Side-chain requirements of a minibinder against thymidylate kinase

The target was thymidylate kinase from Cucujiformia, an enzyme that phosphorylates thymidine monophosphate. The sequence used, possibly a single domain of the protein, was: MNGLKRGALIVVEGVDRSGKSTQCRKLVESLKARNVNAALVTFPDRTTSTGGLIDKYLKQETHLCDEAIHLMFTANRWEKKAEMERLLKQGVTLVVDRYSYSGIVYSSVKKNMSVKWCQEPENGLLKPDLVLLLVLSEAEMVKRPNYGSEIYENREMQEKVAQAFRDLSEREKWEVVSADGGVEDVHKELLDKVIKKVSQVGTQPLHTLNFSS

The starting design was a 63-residue minibinder with two helices: SSDDDDDEEEREILRKLARILQRLLQAYQERSDDGDDEDDEETVEQLQKIIRLVERLIRRRSS

Folding the sequences together gives this model.
Amino acid sequence: MNGLKRGALIVVEGVDRSGKSTQCRKLVESLKARNVNAALVTFPDRTTSTGGLIDKYLKQETHLCDEAIHLMFTANRWEKKAEMERLLKQGVTLVVDRYSYSGIVYSSVKKNMSVKWCQEPENGLLKPDLVLLLVLSEAEMVKRPNYGSEIYENREMQEKVAQAFRDLSEREKWEVVSADGGVEDVHKELLDKVIKKVSQVGTQPLHTLNFSS
Amino acid sequence: SSDDDDDEEEREILRKLARILQRLLQAYQERSDDGDDEDDEETVEQLQKIIRLVERLIRRRSS
């Protein structure tokens, strides 16, 4: 019976240190507790062939030009498309920690990169049923632990990324959720939205991203 | 540590990326040959476009 009803593709986006990974794990746990088949998918997936190269880049152990690293992240997502599609069609809801929007936002804030160019190779990937943007106020960003040593883990980059995410969320009409609250309060708000979406998708077809319009 | 060494390292990484994408493309082409899904044809076209972008980057680095 449940094999006829597909899972929902739920994407969680946001800046570093917004609690995304914690919230994604909690969402999967709570869905399972409610007898909803669910799995976590994280991007970048550092365990794949492209993931190994991405890991070296993020750790500043290798250099790639901005276009090359963007396409490497894009390929990392394409590597997972078939498995994600299979799971969704089998009724597994996917909670995805970062997706195409991270790829577009982190690349397009760089000098000489355009949003249109960054979007083009993402076309054809699965379109999320729900995108949740975790936003962190500037006051809370200052209170969180120091940034790490990876190439994007710095305040200037994260501020540009935060603004780009907010701009994109307004155009795309994403669900925006404050990450300022306690972990459990944020979880409750996210879970309410996710449960509603899971109940809504039914047997609707999967769609693909099409940023060209 | 010269510009030539860095460019060659990047070209090698980009060639590896192209090979990864070609294997992915081949897998979708084999699915499409089974006749299961029109969406696989669109996927093949998008992967081909991405591969061409990578190949252009390799050529620009080779200049």
């Amino acid at each position: 019976m449940n094999g006829l009803k597909r899972g929902a593709l739920i994407v969680v986006e946001g800046v570093d240190r917004s609690g995304k990974s914690t919230q994604c794990r909690k969402l999967v746990e709570s869905l399972k507790a409610r007898n909803v088949n669910a799995a976590l998918v994280t991007f970048p997936d550092r365990t794949t062939s492209t993931g190994g190269l991405i890991d070296k880049y993020l750790k500043q152990e290798t250099h790639l030009c901005d276009e090359a690293i963007h396409l490497m992240f894009t390929a990392n997502r394409w590597e997972k498309k078939a498995e994600m599609e299979r799971l969704l069609k089998q009724g597994v809801t996917l909670v995805v920690d970062r997706y195409s929007y991270s790829g577009i936002v982190y690349s397009s804030v760089k000098k000489n990169m355009s949003v249109k160019w960054c979007q083009e190779p993402e076309n054809g990937l699965l379109k999320p049923d729900l995108v949740l943007l975790l936003v962190l106020s500037e006051a809370e960003m200052v209170k969180r632990p120091n940034y790490g040593s990876e190439i994007y883990e710095n305040r200037e980059m994260q501020e540009k990324v935060a603004q780009a995410f907010r701009d994109l969320s307004e155009r795309e009409k994403w669900e925006v959720v404050s990450a300022d609250g306690g972990v459990e309060d944020v979880h409750k708000e996210l879970l309410d939205k996710v449960i509603k979406k899971v109940s809504q998708v039914g047997t609707q077809p999967l769609h693909t991203l099409n940023f060209s319009s | 540590s010269s510009d030539d060494d860095d460019d060659e390292e990047e070209r090698e990484i980009l060639r590896k990326l192209a090979r990864i994408l070609q294997r992915l493309l081949q897998a979708y082409q084999e699915r499409s040959d089974d006749g299961d899904d029109e969406d696989d044809e669109e996927t093949v076209e998008q992967l081909q476009k991405i591969i061409r972008l990578v190949e252009r980057l390799i050529r620009r680095r080779s200049s």

The site on the target was largely helical, with a hydrophobic stretch through Ala68, Leu71, Met72, Ala75 and Trp78. Around it lay the charged Glu67, Glu79, Lys81, Glu85 and Glu120, and a loop running from Thr62 to Cys65. All structures and outcomes were computed rather than measured, each effect being the difference in score between two predicted interfaces.

The first trial put glycine in place of Leu14, isoleucine in place of Leu21, phenylalanine in place of Tyr28 and glycine in place of Arg31, and was far inferior to the starting design by the score. In the binder's first helix, the leucines had rested on target Ala68 and Ala75, Tyr28 had hydrogen-bonded to the backbone of target Ala82, and Arg31 had formed a salt bridge with target Glu85. The variant could not be placed reliably. Glycine removes a side chain and tends to destabilize helices, but no single mutation could be blamed.

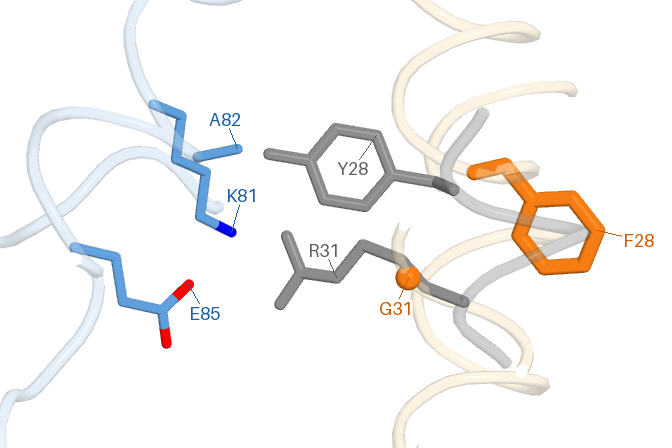
Phenylalanine in place of Tyr28 and glycine in place of Arg31, laid onto the earlier pose near target Lys81, Ala82 and Glu85, with old side chains gray, new ones orange and target residues blue. These views use one predicted model apiece and draw its polar contacts as dashes; a bond that most other predictions lack is treated as absent in the text.

Glutamine in place of Glu10, with arginine in place of Gln48, gave a superior score and became the best design so far. Like the glutamate, Gln10 lay against target Leu64 and Cys65 and hydrogen-bonded to the Cys65 backbone. Position 48, in the second helix, had no lasting contact in either form. Both mutations made an acidic binder less negative, which may have suited a site bordered by glutamates, although their contributions were not separated.

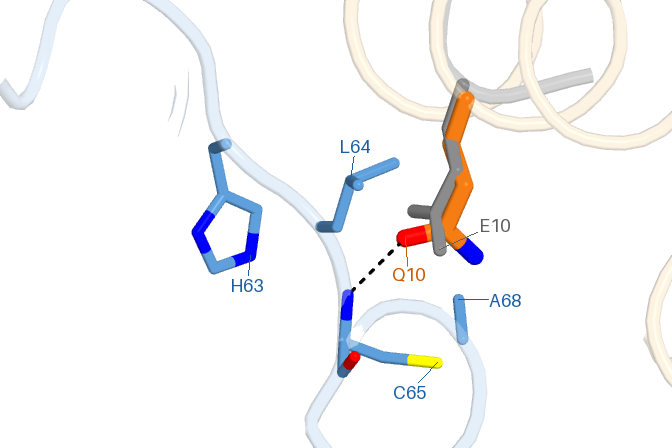
Glutamine in place of Glu10, beside target His63, Leu64, Cys65 and Ala68.

With glutamate in place of Leu21 and methionine in place of Leu24, the score fell far below that of the best design so far. Leu21 had covered target Ala75, and Leu24 had lain against target Trp78 and Glu79; without them, no dependable pose emerged. Burying a charge against alanine was a plausible cause, but the methionine may also have contributed.

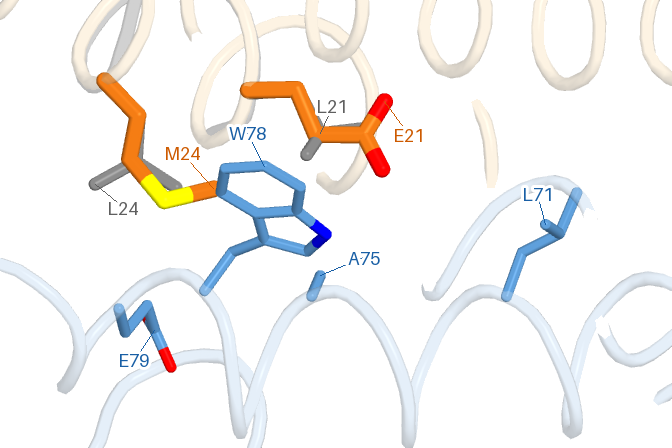
Glutamate in place of Leu21 and methionine in place of Leu24, near target Leu71, Ala75, Trp78 and Glu79.

Phenylalanine in place of Tyr28, now on its own, was inferior by the score. The ring lay against target Ala82 but lacked the hydroxyl needed to bond to its backbone. Packing alone apparently did not make up for that hydrogen bond.

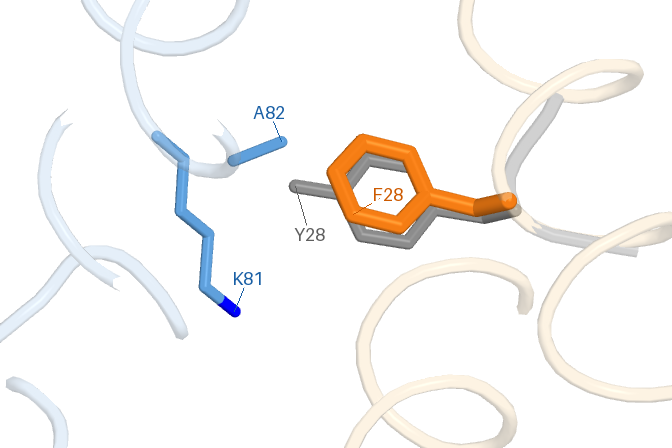
Phenylalanine in place of Tyr28, beside target Lys81 and Ala82.

Alanine in place of Arg19 proved superior and was carried forward. Neither side chain at this first-helix position touched the target consistently, so the contacts did not explain the gain. Alanine's strong preference for helices was one possible reason.

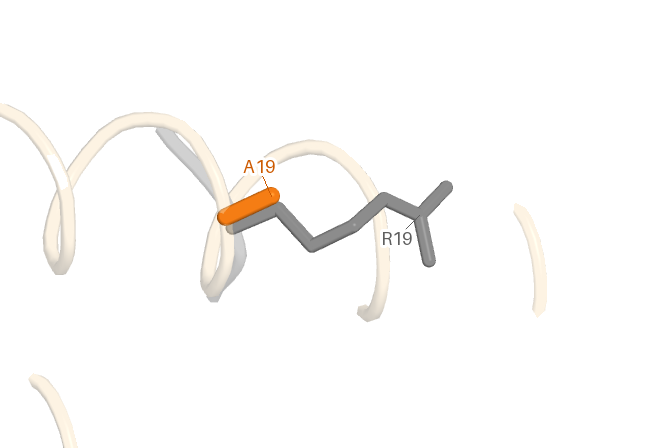
Alanine in place of Arg19, with no target residue close enough to be drawn.

Aspartate in place of Leu17 produced a far inferior score. The leucine had met target Leu71 and Met72 from the middle of the first helix, and the variant had no trustworthy pose. A short, charged side chain was probably ill suited to this hydrophobic patch, where it would shed water without finding a polar partner.

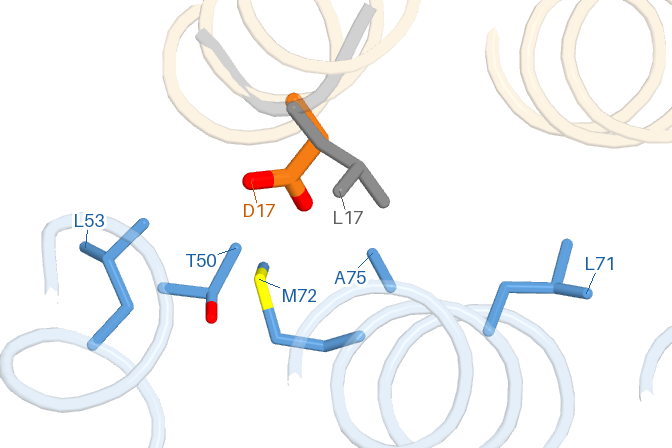
Aspartate in place of Leu17, laid onto the earlier pose near target Leu71, Met72 and Ala75.

The next trial combined methionine in place of Leu17, glutamate in place of Leu24, phenylalanine in place of Arg31 and alanine in place of Arg60, and was far inferior by the score. The leucines had packed against target Leu71, Met72, Trp78 and Glu79, while Arg31 and Arg60 had formed salt bridges with target Glu85 and Glu67, respectively. The binder's position became uncertain. With packing and charge pairing disturbed together, the result said little about any one mutation.

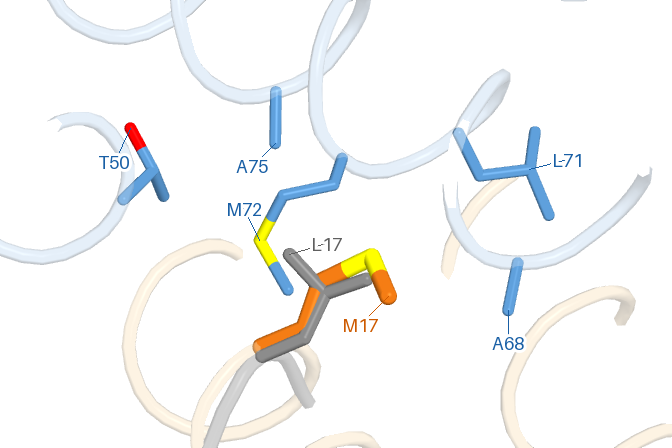
Methionine in place of Leu17, near target Ala68, Leu71, Met72 and Ala75.

For methionine in place of Gln46, the score was far inferior. From the second helix, the glutamine had packed against target Trp78 and Asn123 and hydrogen-bonded to the backbone of target Glu120. Methionine kept the packing and also reached target Pro121, but could not donate the bond. This suggested that the amide mattered more than added hydrophobic contact.

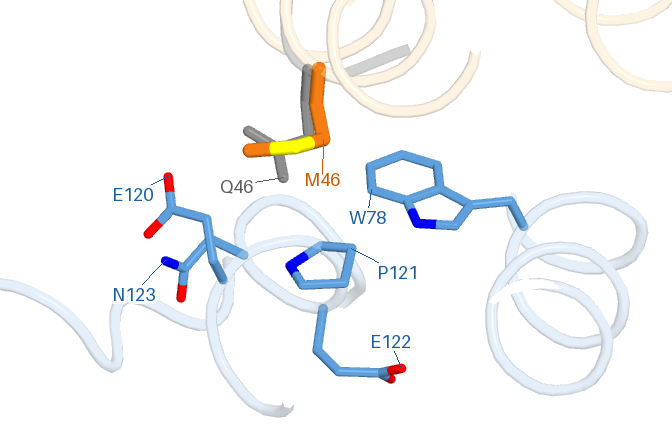
Methionine in place of Gln46, among target Trp78, Glu120, Pro121 and Asn123.

Alanine in place of Glu9 was inferior to the best design so far. The glutamate, early in the first helix, had only grazed target Thr62 in that design, and alanine made no persistent contact. A salt bridge between binder Lys49 and target Glu120 also vanished, so the cost may have reflected a small shift of the whole binder.

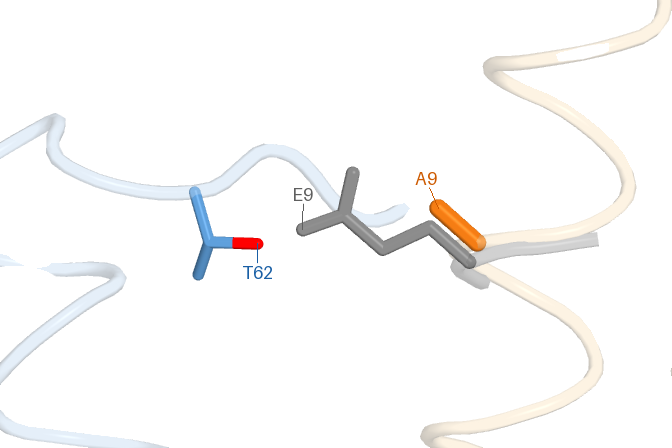
Alanine in place of Glu9, near target Thr62.

Pairing methionine in place of Gln10 with tyrosine in place of Gln46 left the design far inferior by the score. Met10 still lay on target Leu64 and Cys65, and Tyr46 touched target Trp78, Asn123 and Gly124, but neither kept its backbone hydrogen bond. Binder Arg31 also lost its salt bridge to target Glu85, and binder Val54 and Leu57 parted from target Leu71 and Ala68. The pattern was consistent with the glutamines holding the binder in register, though neither mutation was isolated.

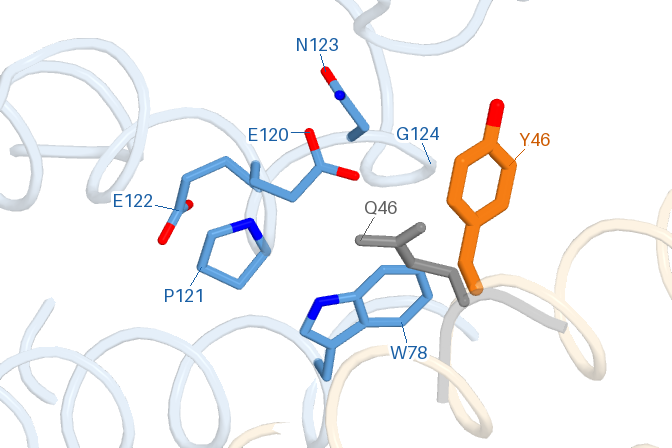
Tyrosine in place of Gln46, among target Trp78, Glu120, Asn123 and Gly124.

Phenylalanine in place of Leu17 returned an inferior score. The ring retained target Leu71 and Met72 and added Thr50 and Ala75, while binder Ile13 and Tyr28 gained packing on target Thr62 and Ala82. However, binder Ile20, Leu21 and Gln46 lost touch with target Glu79, Ala75 and Asn123, respectively. The larger side chain seemed to displace its neighbours. Together with the aspartate result, this pointed to a need for hydrophobicity at about leucine's size.

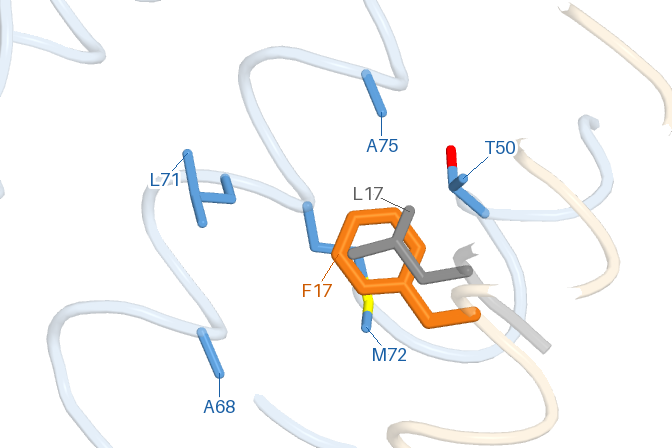
Phenylalanine in place of Leu17, among target Thr50, Leu71, Met72 and Ala75.

The score was far inferior with glutamine in place of Tyr28. The hydrogen bond to the backbone of target Ala82 disappeared, and no stable contact replaced it. Although glutamine can donate such a bond, it presumably lacked the reach and rigidity of the tyrosine.

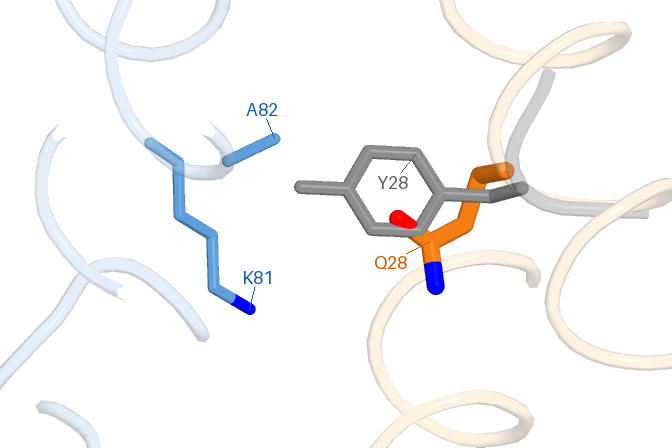
Glutamine in place of Tyr28, near target Lys81 and Ala82.

Arginine in place of Tyr28 was likewise far inferior. Where tyrosine had bonded to target Ala82, this variant yielded no reliable pose from which to read contacts. Since phenylalanine had cost less than either flexible polar residue, the position appeared to benefit from both the ring and its hydroxyl.

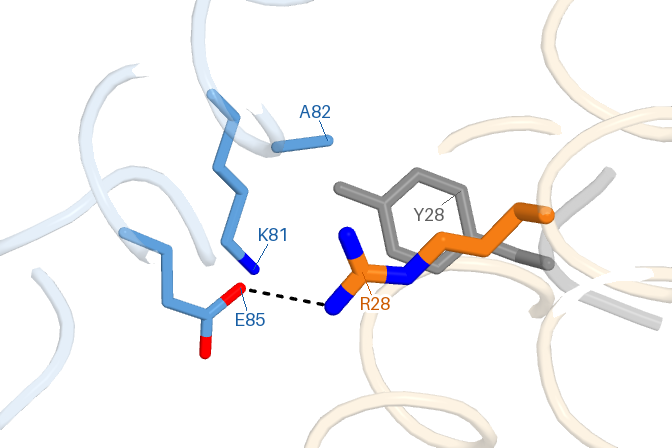
Arginine in place of Tyr28, near target Lys81, Ala82 and Glu85.

Serine in place of Thr43 was superior by the score and entered the best design so far. It preserved the threonine's packing on target Trp78 and its hydrogen bond to target Lys81. Next to it, binder Glu42 newly packed against and hydrogen-bonded to target Thr208. Removing the methyl group may have let this end of the second helix settle more favorably.

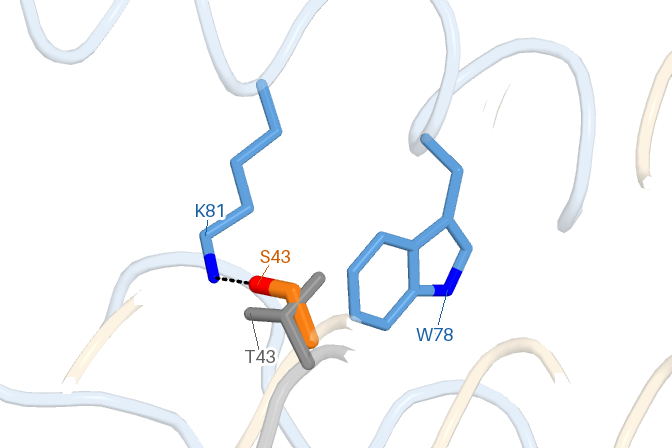
Serine in place of Thr43, beside target Trp78 and Lys81.

Valine in place of Ile20 left the score essentially unchanged and was not retained. The shorter side chain, on the first helix, kept target Thr50 and Glu79 but no longer reached Ser49, a contact that seemed dispensable.

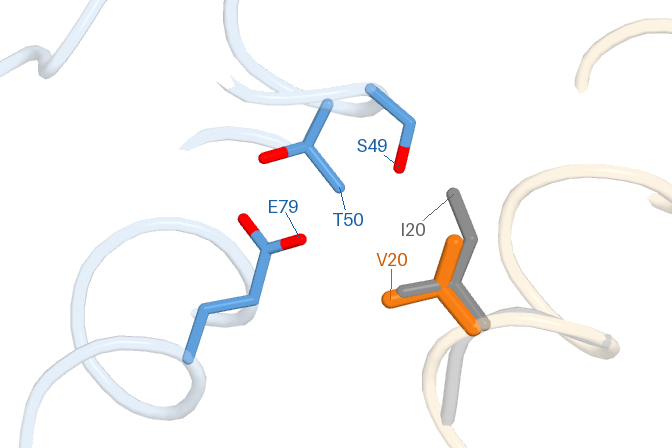
Valine in place of Ile20, near target Ser49, Thr50 and Glu79.

Glutamine in place of Ser63 scored about level with the best design so far and was set aside. Neither residue at the binder's C-terminus engaged the target steadily.

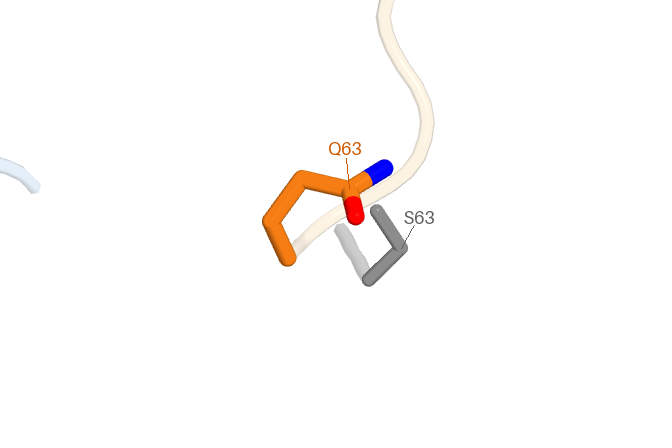
Glutamine in place of Ser63, with no target residue close enough to be drawn.

Serine in place of Asp3, arginine in place of Asp6, valine in place of Ile20 and arginine in place of Glu41 were together superior by the score, and all were kept. Arg6 packed against target His63, whereas the aspartate had made no regular contact, and positions 3 and 41 remained uninvolved. Val20 again gave up target Ser49, and binder Glu42 lost its packing on target Thr208. Because valine alone had been neutral, the gain probably involved the other mutations, perhaps through the new contact or the reduced negative charge.

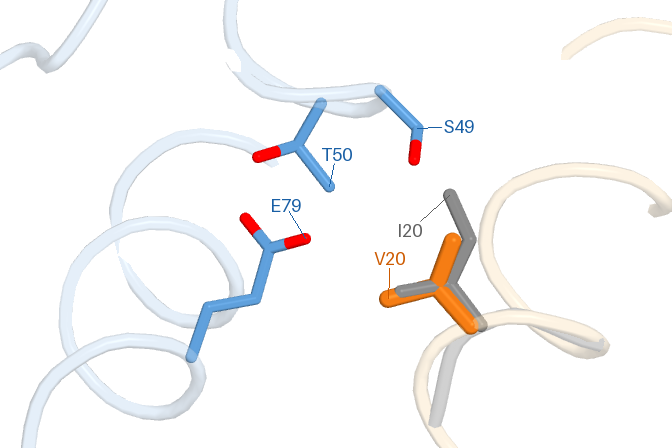
Valine in place of Ile20, beside target Ser49, Thr50 and Glu79.

Alanine in place of Val44 made no appreciable difference to the score and was not adopted. This second-helix position had no sustained contact with the target before or after.

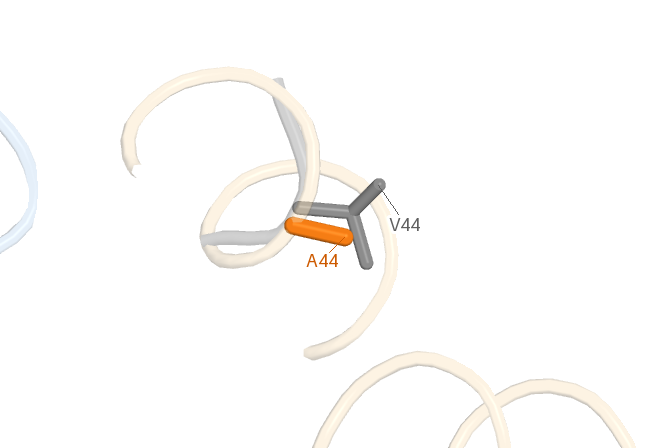
Alanine in place of Val44, with no target residue close enough to be drawn.

The best design overall carried Ser3, Arg6, Gln10, Ala19, Val20, Arg41, Ser43 and Arg48. It was far superior to the starting design by the score, and its interface was predicted with confidence. Its sequence was: SSSDDRDEEQREILRKLAAVLQRLLQAYQERSDDGDDEDDRESVEQLRKIIRLVERLIRRRSS

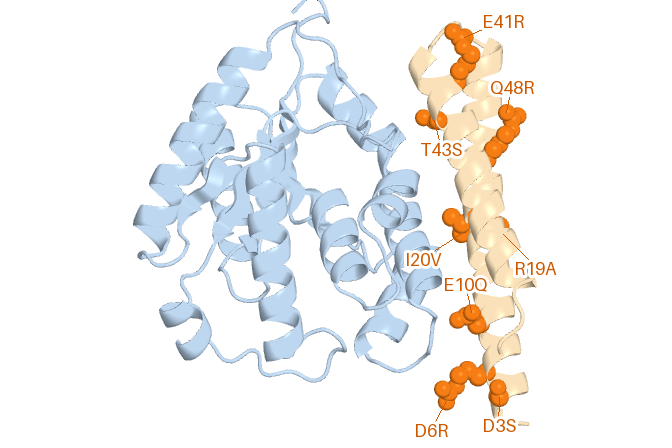
The final complex, with the target pale blue, the binder pale orange and side chains differing from the start shown as orange spheres.

The predictions favored a binder that covered the target's hydrophobic stretch with aliphatic side chains. Leucine at binder position 17, against target Leu71 and Met72, was preferred to both a charged and an aromatic residue. Binder Leu14, Leu21 and Leu24 extended this surface but were changed only in combinations, while Ile13, Leu47, Ile50, Leu53, Val54 and Leu57 contributed untested packing. Position 20 accepted either isoleucine or valine.

Around this core, the predictions favored hydrogen bonds to the target's backbone, from tyrosine at binder position 28 to Ala82, from glutamine at 46 to Glu120 and, less certainly, from glutamine at 10 to Cys65. Serine suited binder position 43 beside target Lys81, and glutamate at 9, near target Thr62, was preferred to alanine. Binder Arg31, Lys49 and Arg60 paired with target Glu85, Glu120 and Glu67, and less negative charge at the margins may have helped. For predicted binding, the changes to avoid were charge or extra bulk in the hydrophobic core and the exchange of a backbone hydrogen bond for packing alone.